# Side-chain swaps in a nanobody against a Francisella Hsp70 family protein

The target is an Hsp70 family protein from Francisella tularensis, possibly just one domain of it.

Target sequence: NLIHSSRKSIQELGDKVTSAEKEKIEEACKELEAATKGDDKQEIEAKTKALEEAFAPIAQKAYAEQAQAAGAQGGAKAEEPKKEEDG

Starting nanobody, numbered sequentially rather than by an antibody scheme: QVQLQESGGGLVQAGGSLRLSCAASGTIFNVLARGWYRQAPGKEREFVATIYSSGITYYADSVKGRFTISRDNAKNTVYLQMNSLKPEDTAVYYCAVLTLSNAGRAYWGQGTQVTVSS

Predicted starting complex, target first:
């Protein structure tokens, strides 16, 4: 369950997630919960995408940190990936 | 126990194409995203591409327009189509699976060598 896992993950991350990030994720979770009560598959898919988009900056940072731990012991800092949101 | 196995690497001339695949040997629950990183000799491992469960994709600037990430959910497999390859793309390419458990814990493959000659 993406909603449950998302909420648990921001709890576990604690101070590593800003207040703005937490608020955006929780709003997306509420919107997805509401959408799942209906039968509109397109709306459910849209709200799922919105939740994943809210999570993406946090996930990208965690990925970068783990890439350094898994790939090489000893030393070089990873730079954070940049999110692209061109309209 | 989950293992990721990359395939499709090799030697290719500049301008050529390769398609990397990454298959999991077990079931991974709560997958958020699948992705590719690469590490050239003497450099840090760097981000290449990520695809989320919803289909949203992100790419490093250096590969945009040349690389395409895709997936086959039925086969639990992620692909990286690499076109217009350049010598600077030479690296070991690593597959990663990011889960929601433990705040984005990742599973990593062993890597596959891609070498682009001029």
């Amino acid at each position: 369950n993406l909603i449950h896992s998302s909420r648990k993950s921001i709890q576990e991350l604690g101070d590593k997630v800003t207040s703005a990030e937490k608020e955006k994720i929780e709003e997306a979770c509420k919107e997805l919960e509401a959408a799942t009560k209906g039968d509109d598959k397109q709306e459910i898919e849209a709200k799922t995408k919105a939740l994943e988009e809210a999570f993406a900056p946090i996930a990208q940072k965690a990925y970068a940190e783990q890439a350094q731990a898994a790939g090489a012991q000893g030393g070089a800092k990873a730079e954070e990936p940049k999110k692209e949101e061109d309209g | 126990q989950v293992q990721l196995q990359e395939s499709g690497g090799g030697l290719v001339q500049a301008g050529g194409s390769l398609r990397l695949s990454c298959a999991a040997s077990g079931t991974i629950f709560n997958v958020l995203a699948r992705g590719w990183y690469r590490q050239a000799p003497g450099k840090e491992r760097e981000f290449v591409a990520t695809i989320y469960s919803s289909g949203i994709t992100y790419y490093a600037d250096s590969v945009k327009g040349r690389f395409t990430i895709s997936r086959d959910n039925a086969k639990n497999t992620v692909y990286l189509q690499m076109n217009s390859l350049k010598p600077e793309d030479t690296a070991v390419y690593y597959c990663a699976v990011l889960t929601l458990s433990n705040a984005g814990r990742a599973y990593w493959g062993q890597g596959t060598q891609v070498t682009v000659s001029s």

All structures here are computed, and each effect on binding is a prediction drawn from the modelled interface, not a measurement.

1. What is the net effect on binding when the starting nanobody takes the swaps R34V, Y58E and L100Y? No net effect is predicted, so the parent sequence stays. In CDR3, Tyr100 keeps the leucine's contact with target Phe55 and backbone hydrogen bond to Ser9, and trades target Ser5 for Leu2, Leu51 and Glu52. Binder Glu58 gains a hydrogen bond to target Gln60, while position 34 still only grazes target Tyr63. The pose shifts, adding some contacts but pulling binder Ala103 off target Leu13, so gains and losses may cancel.

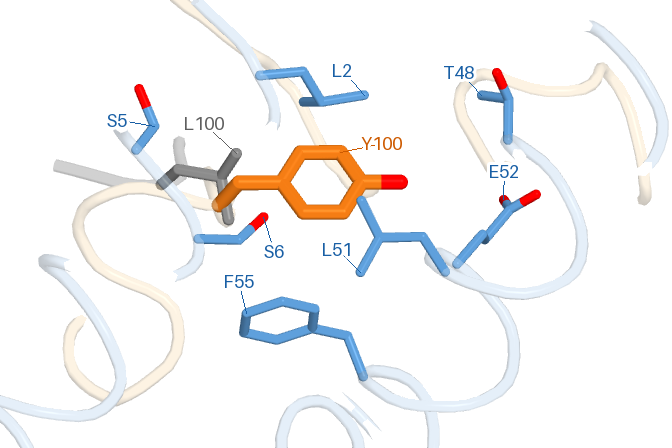
L100Y near target Leu2, Leu51, Glu52 and Phe55, with the old side chain gray, the new one orange and target residues blue. Dashes in these pictures mark polar contacts in a single prediction; the discussion ignores those that don't recur across predictions.

2. Can I order N30K, R34M and I56D together without worrying about losing binding? No, predicted binding drops. In the parent sequence, CDR1 residues Asn30 and Arg34 make only glancing contacts, whereas Ile56 in CDR2 rests against target Lys49 and Glu53. The variant cannot be placed reliably on the target. Aspartate beside target Glu53 is a plausible problem, but the three swaps cannot be separated here.

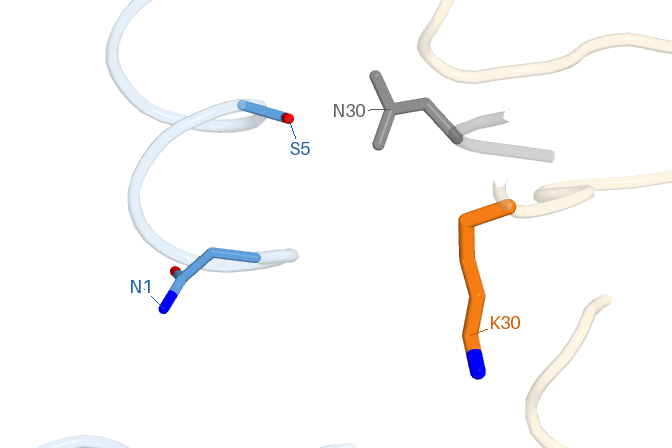
N30K laid onto the earlier design's pose, beside target Asn1 and Ser5.

3. Would the Y58A variant outcompete the parent sequence for the target? No, it is predicted to lose. Tyr58 in CDR2 only brushes target Gln60, yet with alanine there is no dependable binding pose. So slight a contact does not explain the loss, and the glutamate in variant 1 suggests that a ring is not essential.

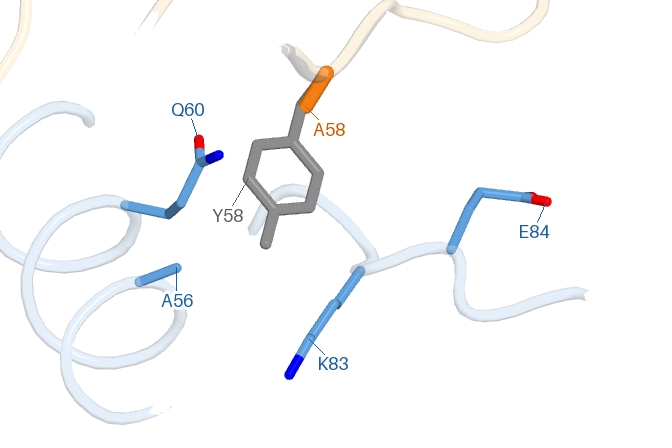
Y58A laid onto the earlier design's pose, near target Ala56, Gln60, Lys83 and Glu84.

4. Quick sanity check on A33L, S53R and Y58T: gain, loss or wash? A predicted loss. In the parent sequence, the backbone of CDR1 Ala33 hydrogen-bonds to target Tyr63, while binder Ser53 and Tyr58 skim target Glu52 and Gln60, respectively. The variant's placement is uncertain. Crowding at 33 or 53, or shortening at 58, could be responsible.

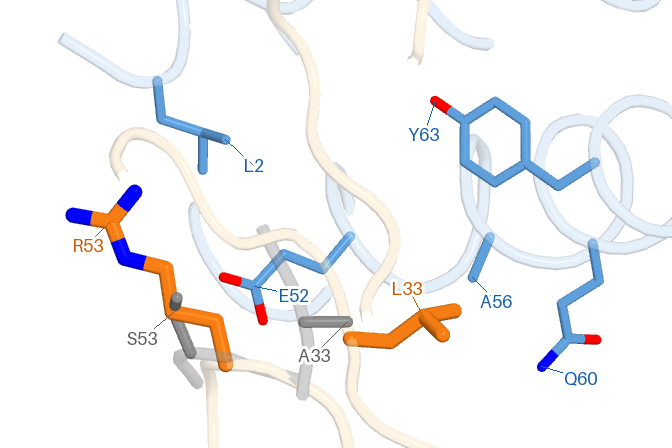
A33L and S53R, with target Glu52, Ala56, Gln60 and Tyr63.

5. Would A33N strengthen how the binder grips the target? Yes, the modelled grip is stronger, and this becomes the parent sequence. Where alanine offered a backbone hydrogen bond, Asn33 both hydrogen-bonds to target Tyr63 and lies against it. A compact amide plausibly suits a tyrosine, which presents both a hydroxyl and a flat ring. The pose shifts, bringing binder Leu98 onto target Ala62 and binder Trp108 onto target Tyr63. Binder Tyr37 leaves target Ala67, and binder Leu100 loses its backbone bond to target Ser9.

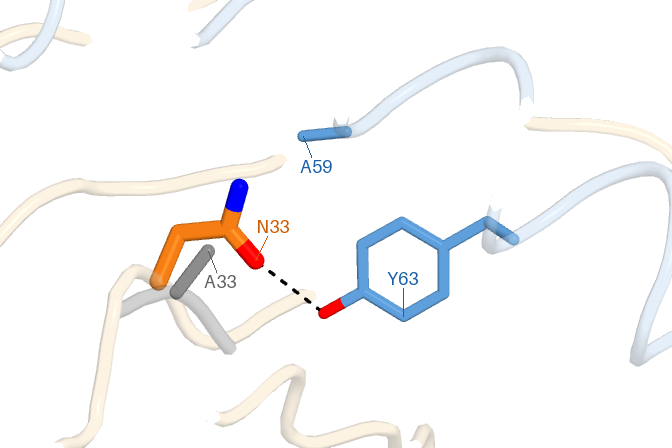
A33N beside target Ala59 and Tyr63.

6. What is the expected binding outcome of T57I, N102S and A103G? Probably improved binding, and all three swaps are carried forward. Binder position 57 has no steady contact before or after, and 102 still just grazes target Glu12. Gly103 keeps the backbone hydrogen bond to target Glu12 but gives up the alanine's packing on Glu12 and Leu13. Binder Leu100 regains its backbone bond to target Ser9 while losing packing there, and binder Asn30 stops packing against target Ser5. A more flexible CDR3 may settle better, but no single swap can be credited.

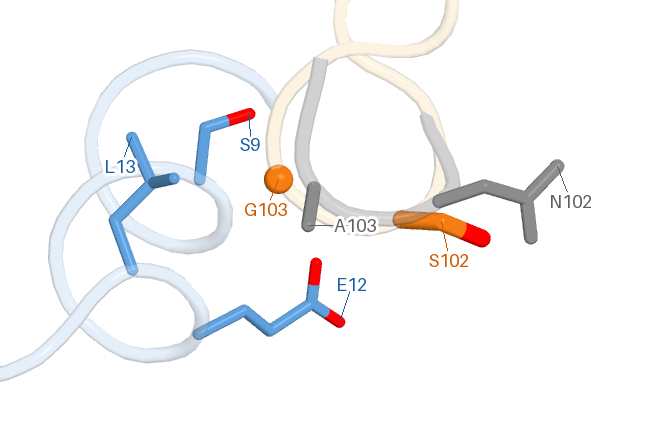
A103G and N102S near target Ser9, Glu12 and Leu13.

7. What is the net effect on binding of L100W? A large predicted loss. Binder Leu100 nestles against target Ser5 and Phe55, with its backbone bonded to Ser9, and tryptophan yields no trustworthy pose. Tyrosine was accommodated in variant 1, with other swaps and a shifted pose, so the site may accept one ring but lack room for the larger indole.

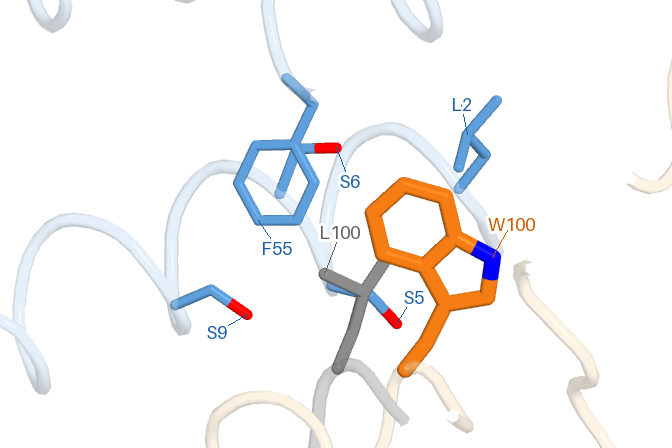
L100W among target Leu2, Ser5, Ser6, Ser9 and Phe55.

8. Can I order L32W, N33F and G35I without risking binding? No, binding is expected to fall sharply. In the parent sequence, binder Leu32 contacts target Phe55, while binder Asn33 bonds to target Tyr63 and binder Gly35 lies at its edge. The variant finds no convincing fit. All three swaps add bulk to CDR1, which suggests crowding, and phenylalanine also lacks the hydrogen-bonding amide.

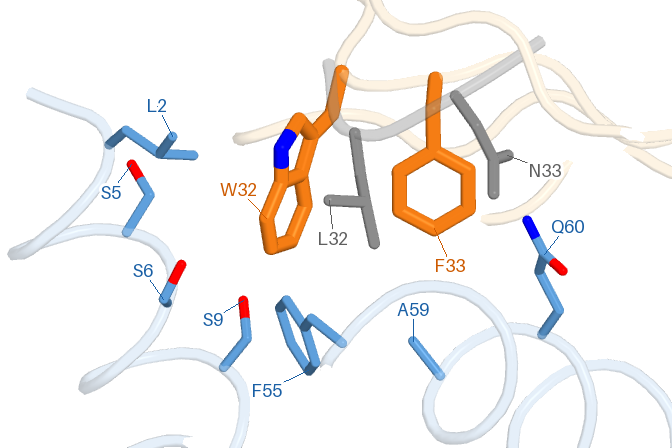
L32W and N33F near target Ser5, Phe55, Ala59 and Gln60.

9. Would N33W outcompete the parent sequence? No, it is predicted to lose by a wide margin. Binder Asn33 supplies both a hydrogen bond and close packing with target Tyr63, and the tryptophan variant cannot be positioned reliably. Leucine and phenylalanine here also appeared in losing variants, so the space probably suits a compact side chain.

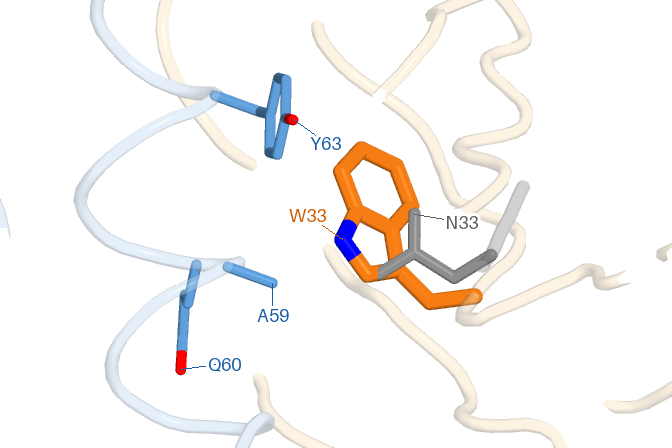
N33W near target Ala59, Gln60 and Tyr63.

10. Is Y52H a gain, a loss or a wash? A heavy predicted loss. The binder's Tyr52, in CDR2, lies across the target's Glu52 and Ala56, and histidine leaves the pose unresolved. Its smaller, more polar ring may cover this stretch of helix less well.

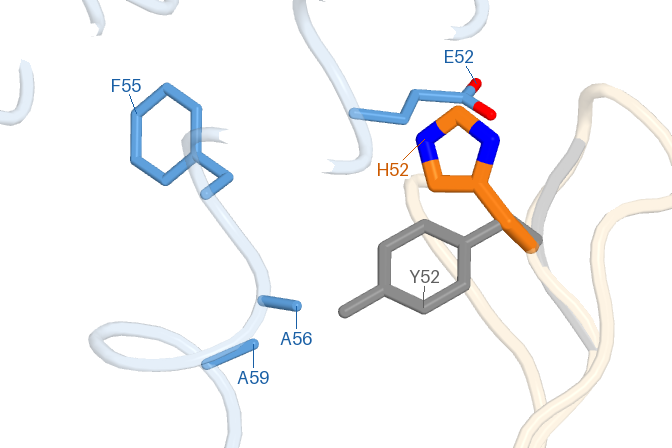
Y52H laid onto the earlier design's pose, near target Glu52, Phe55, Ala56 and Ala59.

11. Would Y52R, L98M and S102N together strengthen the grip? No, the modelled grip is much weaker. The swaps remove the binder's ring over target Glu52 and Ala56, and replace CDR3 Leu98, which sits against target Ala59 and Tyr63 and bonds to the latter through its backbone. Position 102, at the fringe by target Glu12, reverts to asparagine. No reliable pose emerges, and with two packing residues changed together, the cause is unclear.

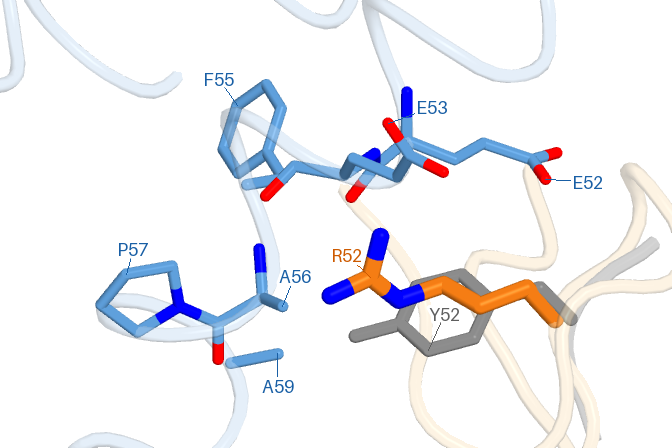
Y52R laid onto the earlier design's pose, near target Glu52, Glu53, Phe55 and Ala56.

12. What is the expected binding outcome of I56E? Probably much diminished binding. Binder Ile56 leans on target Lys49 and Glu53, likely on the nonpolar stems of these charged side chains. The glutamate variant has no credible pose. It could in principle pair with target Lys49, but lost hydrophobic contact and repulsion from target Glu52 and Glu53 may outweigh that.

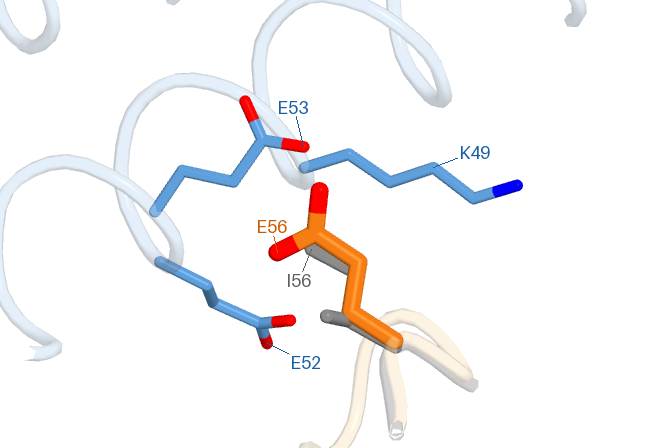
I56E laid onto the earlier design's pose, beside target Lys49, Glu52 and Glu53.

13. What is the net effect of N30A, S54T and G103A on binding? A large net loss is predicted. Binder Ala30 loses the asparagine's hydrogen bond to target Ser5, and binder Ala103 trades the backbone bond to target Glu12 for contact with Leu13. In CDR2, Thr54 keeps the serine's hydrogen bonds to target Glu52 and contact with Lys49, adding packing on Thr48 and Glu52. Binder Ser53 also gains a bond to target Glu52. The hydrogen bonds lost by CDR1 and CDR3 may matter more than these additions, though no swap is isolated.

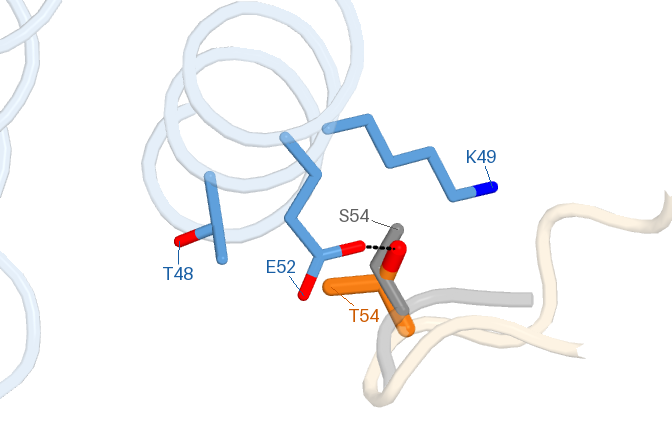
S54T beside target Thr48, Lys49 and Glu52.

14. Can I order I56D alone and count on keeping binding? No, predicted binding drops steeply. The binder isoleucine's contacts with target Lys49 and Glu53 give way to an uncertain pose. As with glutamate, a negative charge probably suits this partly acidic patch poorly, and this swap may well have contributed to the loss in variant 2.

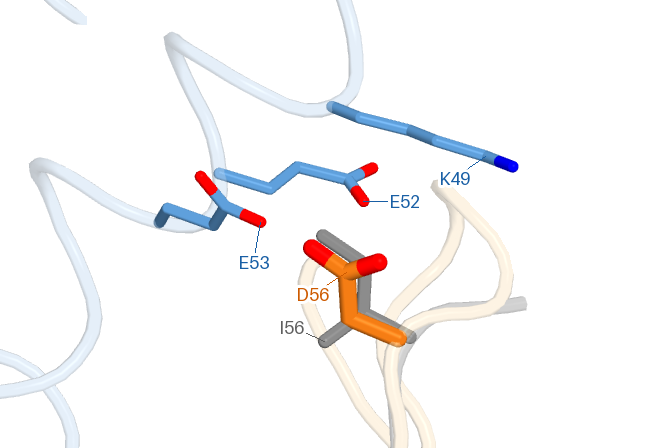
I56D laid onto the earlier design's pose, beside target Lys49, Glu52 and Glu53.

15. Would Y52R on its own outcompete the parent sequence? No, it is predicted to fall far behind. Arginine might seem a natural partner for target Glu52, but without the binder's tyrosine against that residue and Ala56, no dependable pose appears. Together with the histidine result, this suggests that the broad ring matters more than charge pairing. This swap could suffice to explain variant 11.

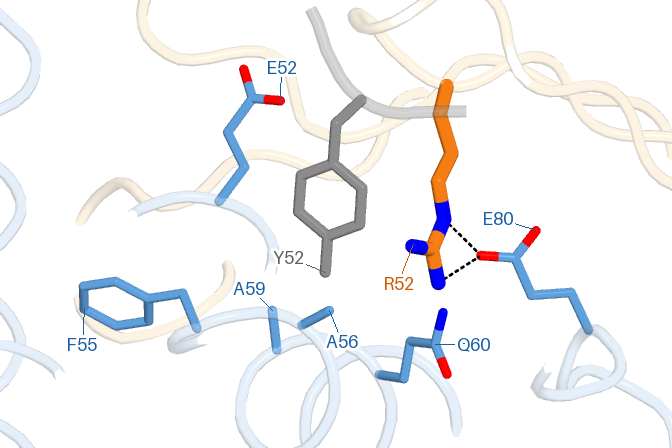
Y52R near target Glu52, Phe55, Ala56 and Ala59.

16. Quick check on G104L: gain, loss or wash? A large predicted gain, and the swap is kept. Gly104 in CDR3 offers only a backbone hydrogen bond to target Gln66. Leucine preserves it and reaches target Leu13, Phe55, Ile58 and Ala62, apparently filling a hydrophobic pocket between helices. Binder Ser102 and Gly103 gain backbone bonds to target Glu12 and Ser9, respectively, while binder Leu100 exchanges its bond to target Ser9 for packing.

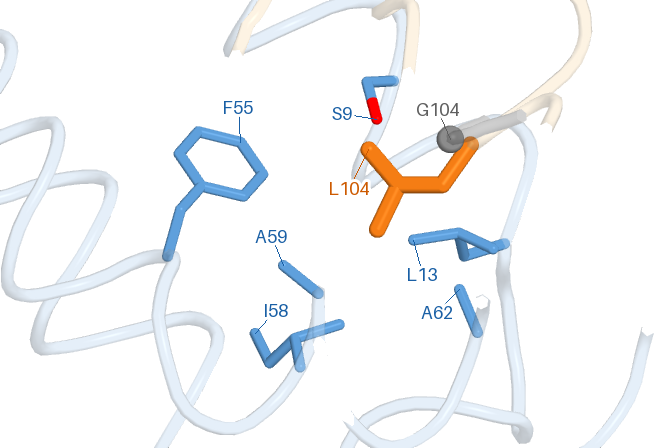
G104L among target Leu13, Phe55, Ile58 and Ala62.

The best design overall is variant 16, which carries A33N, T57I, N102S, A103G and G104L. It has a confidently modelled interface and is predicted to bind far better than the starting nanobody.

Final sequence: QVQLQESGGGLVQAGGSLRLSCAASGTIFNVLNRGWYRQAPGKEREFVATIYSSGIIYYADSVKGRFTISRDNAKNTVYLQMNSLKPEDTAVYYCAVLTLSSGLRAYWGQGTQVTVSS

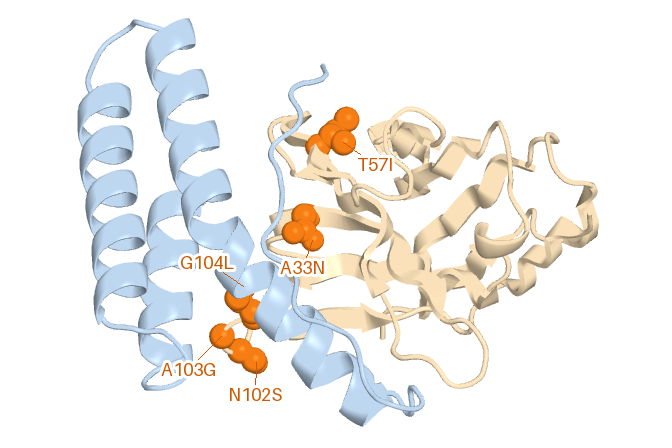
The whole final complex, with the target pale blue, the binder pale orange and side chains that differ from the start as orange spheres.

On this target, the predictions favor hydrophobic packing against the helices, supported by hydrogen bonds. In CDR3, they favor leucine at 104 for the pocket formed by target Leu13, Phe55, Ile58 and Ala62, with binder Leu100 on target Phe55 and the backbone of binder Ser102 and Gly103 bonded to target Glu12. Target Tyr63 is best served by a compact, polar Asn33, alongside binder Leu98 and Trp108. In CDR2, the favored set is a broad tyrosine ring at 52, nonpolar isoleucine at 56, and a hydroxyl at 54 to bond with target Glu52. The final model also has framework and CDR2 contacts with the target's C-terminal loop, but their contribution is not isolated.

The predictions disfavor tryptophan at binder positions 33 and 100, acidic residues at 56, histidine or arginine at 52, and alanine at 58. A charged target residue nearby is not reason enough to replace a packing side chain with a charge.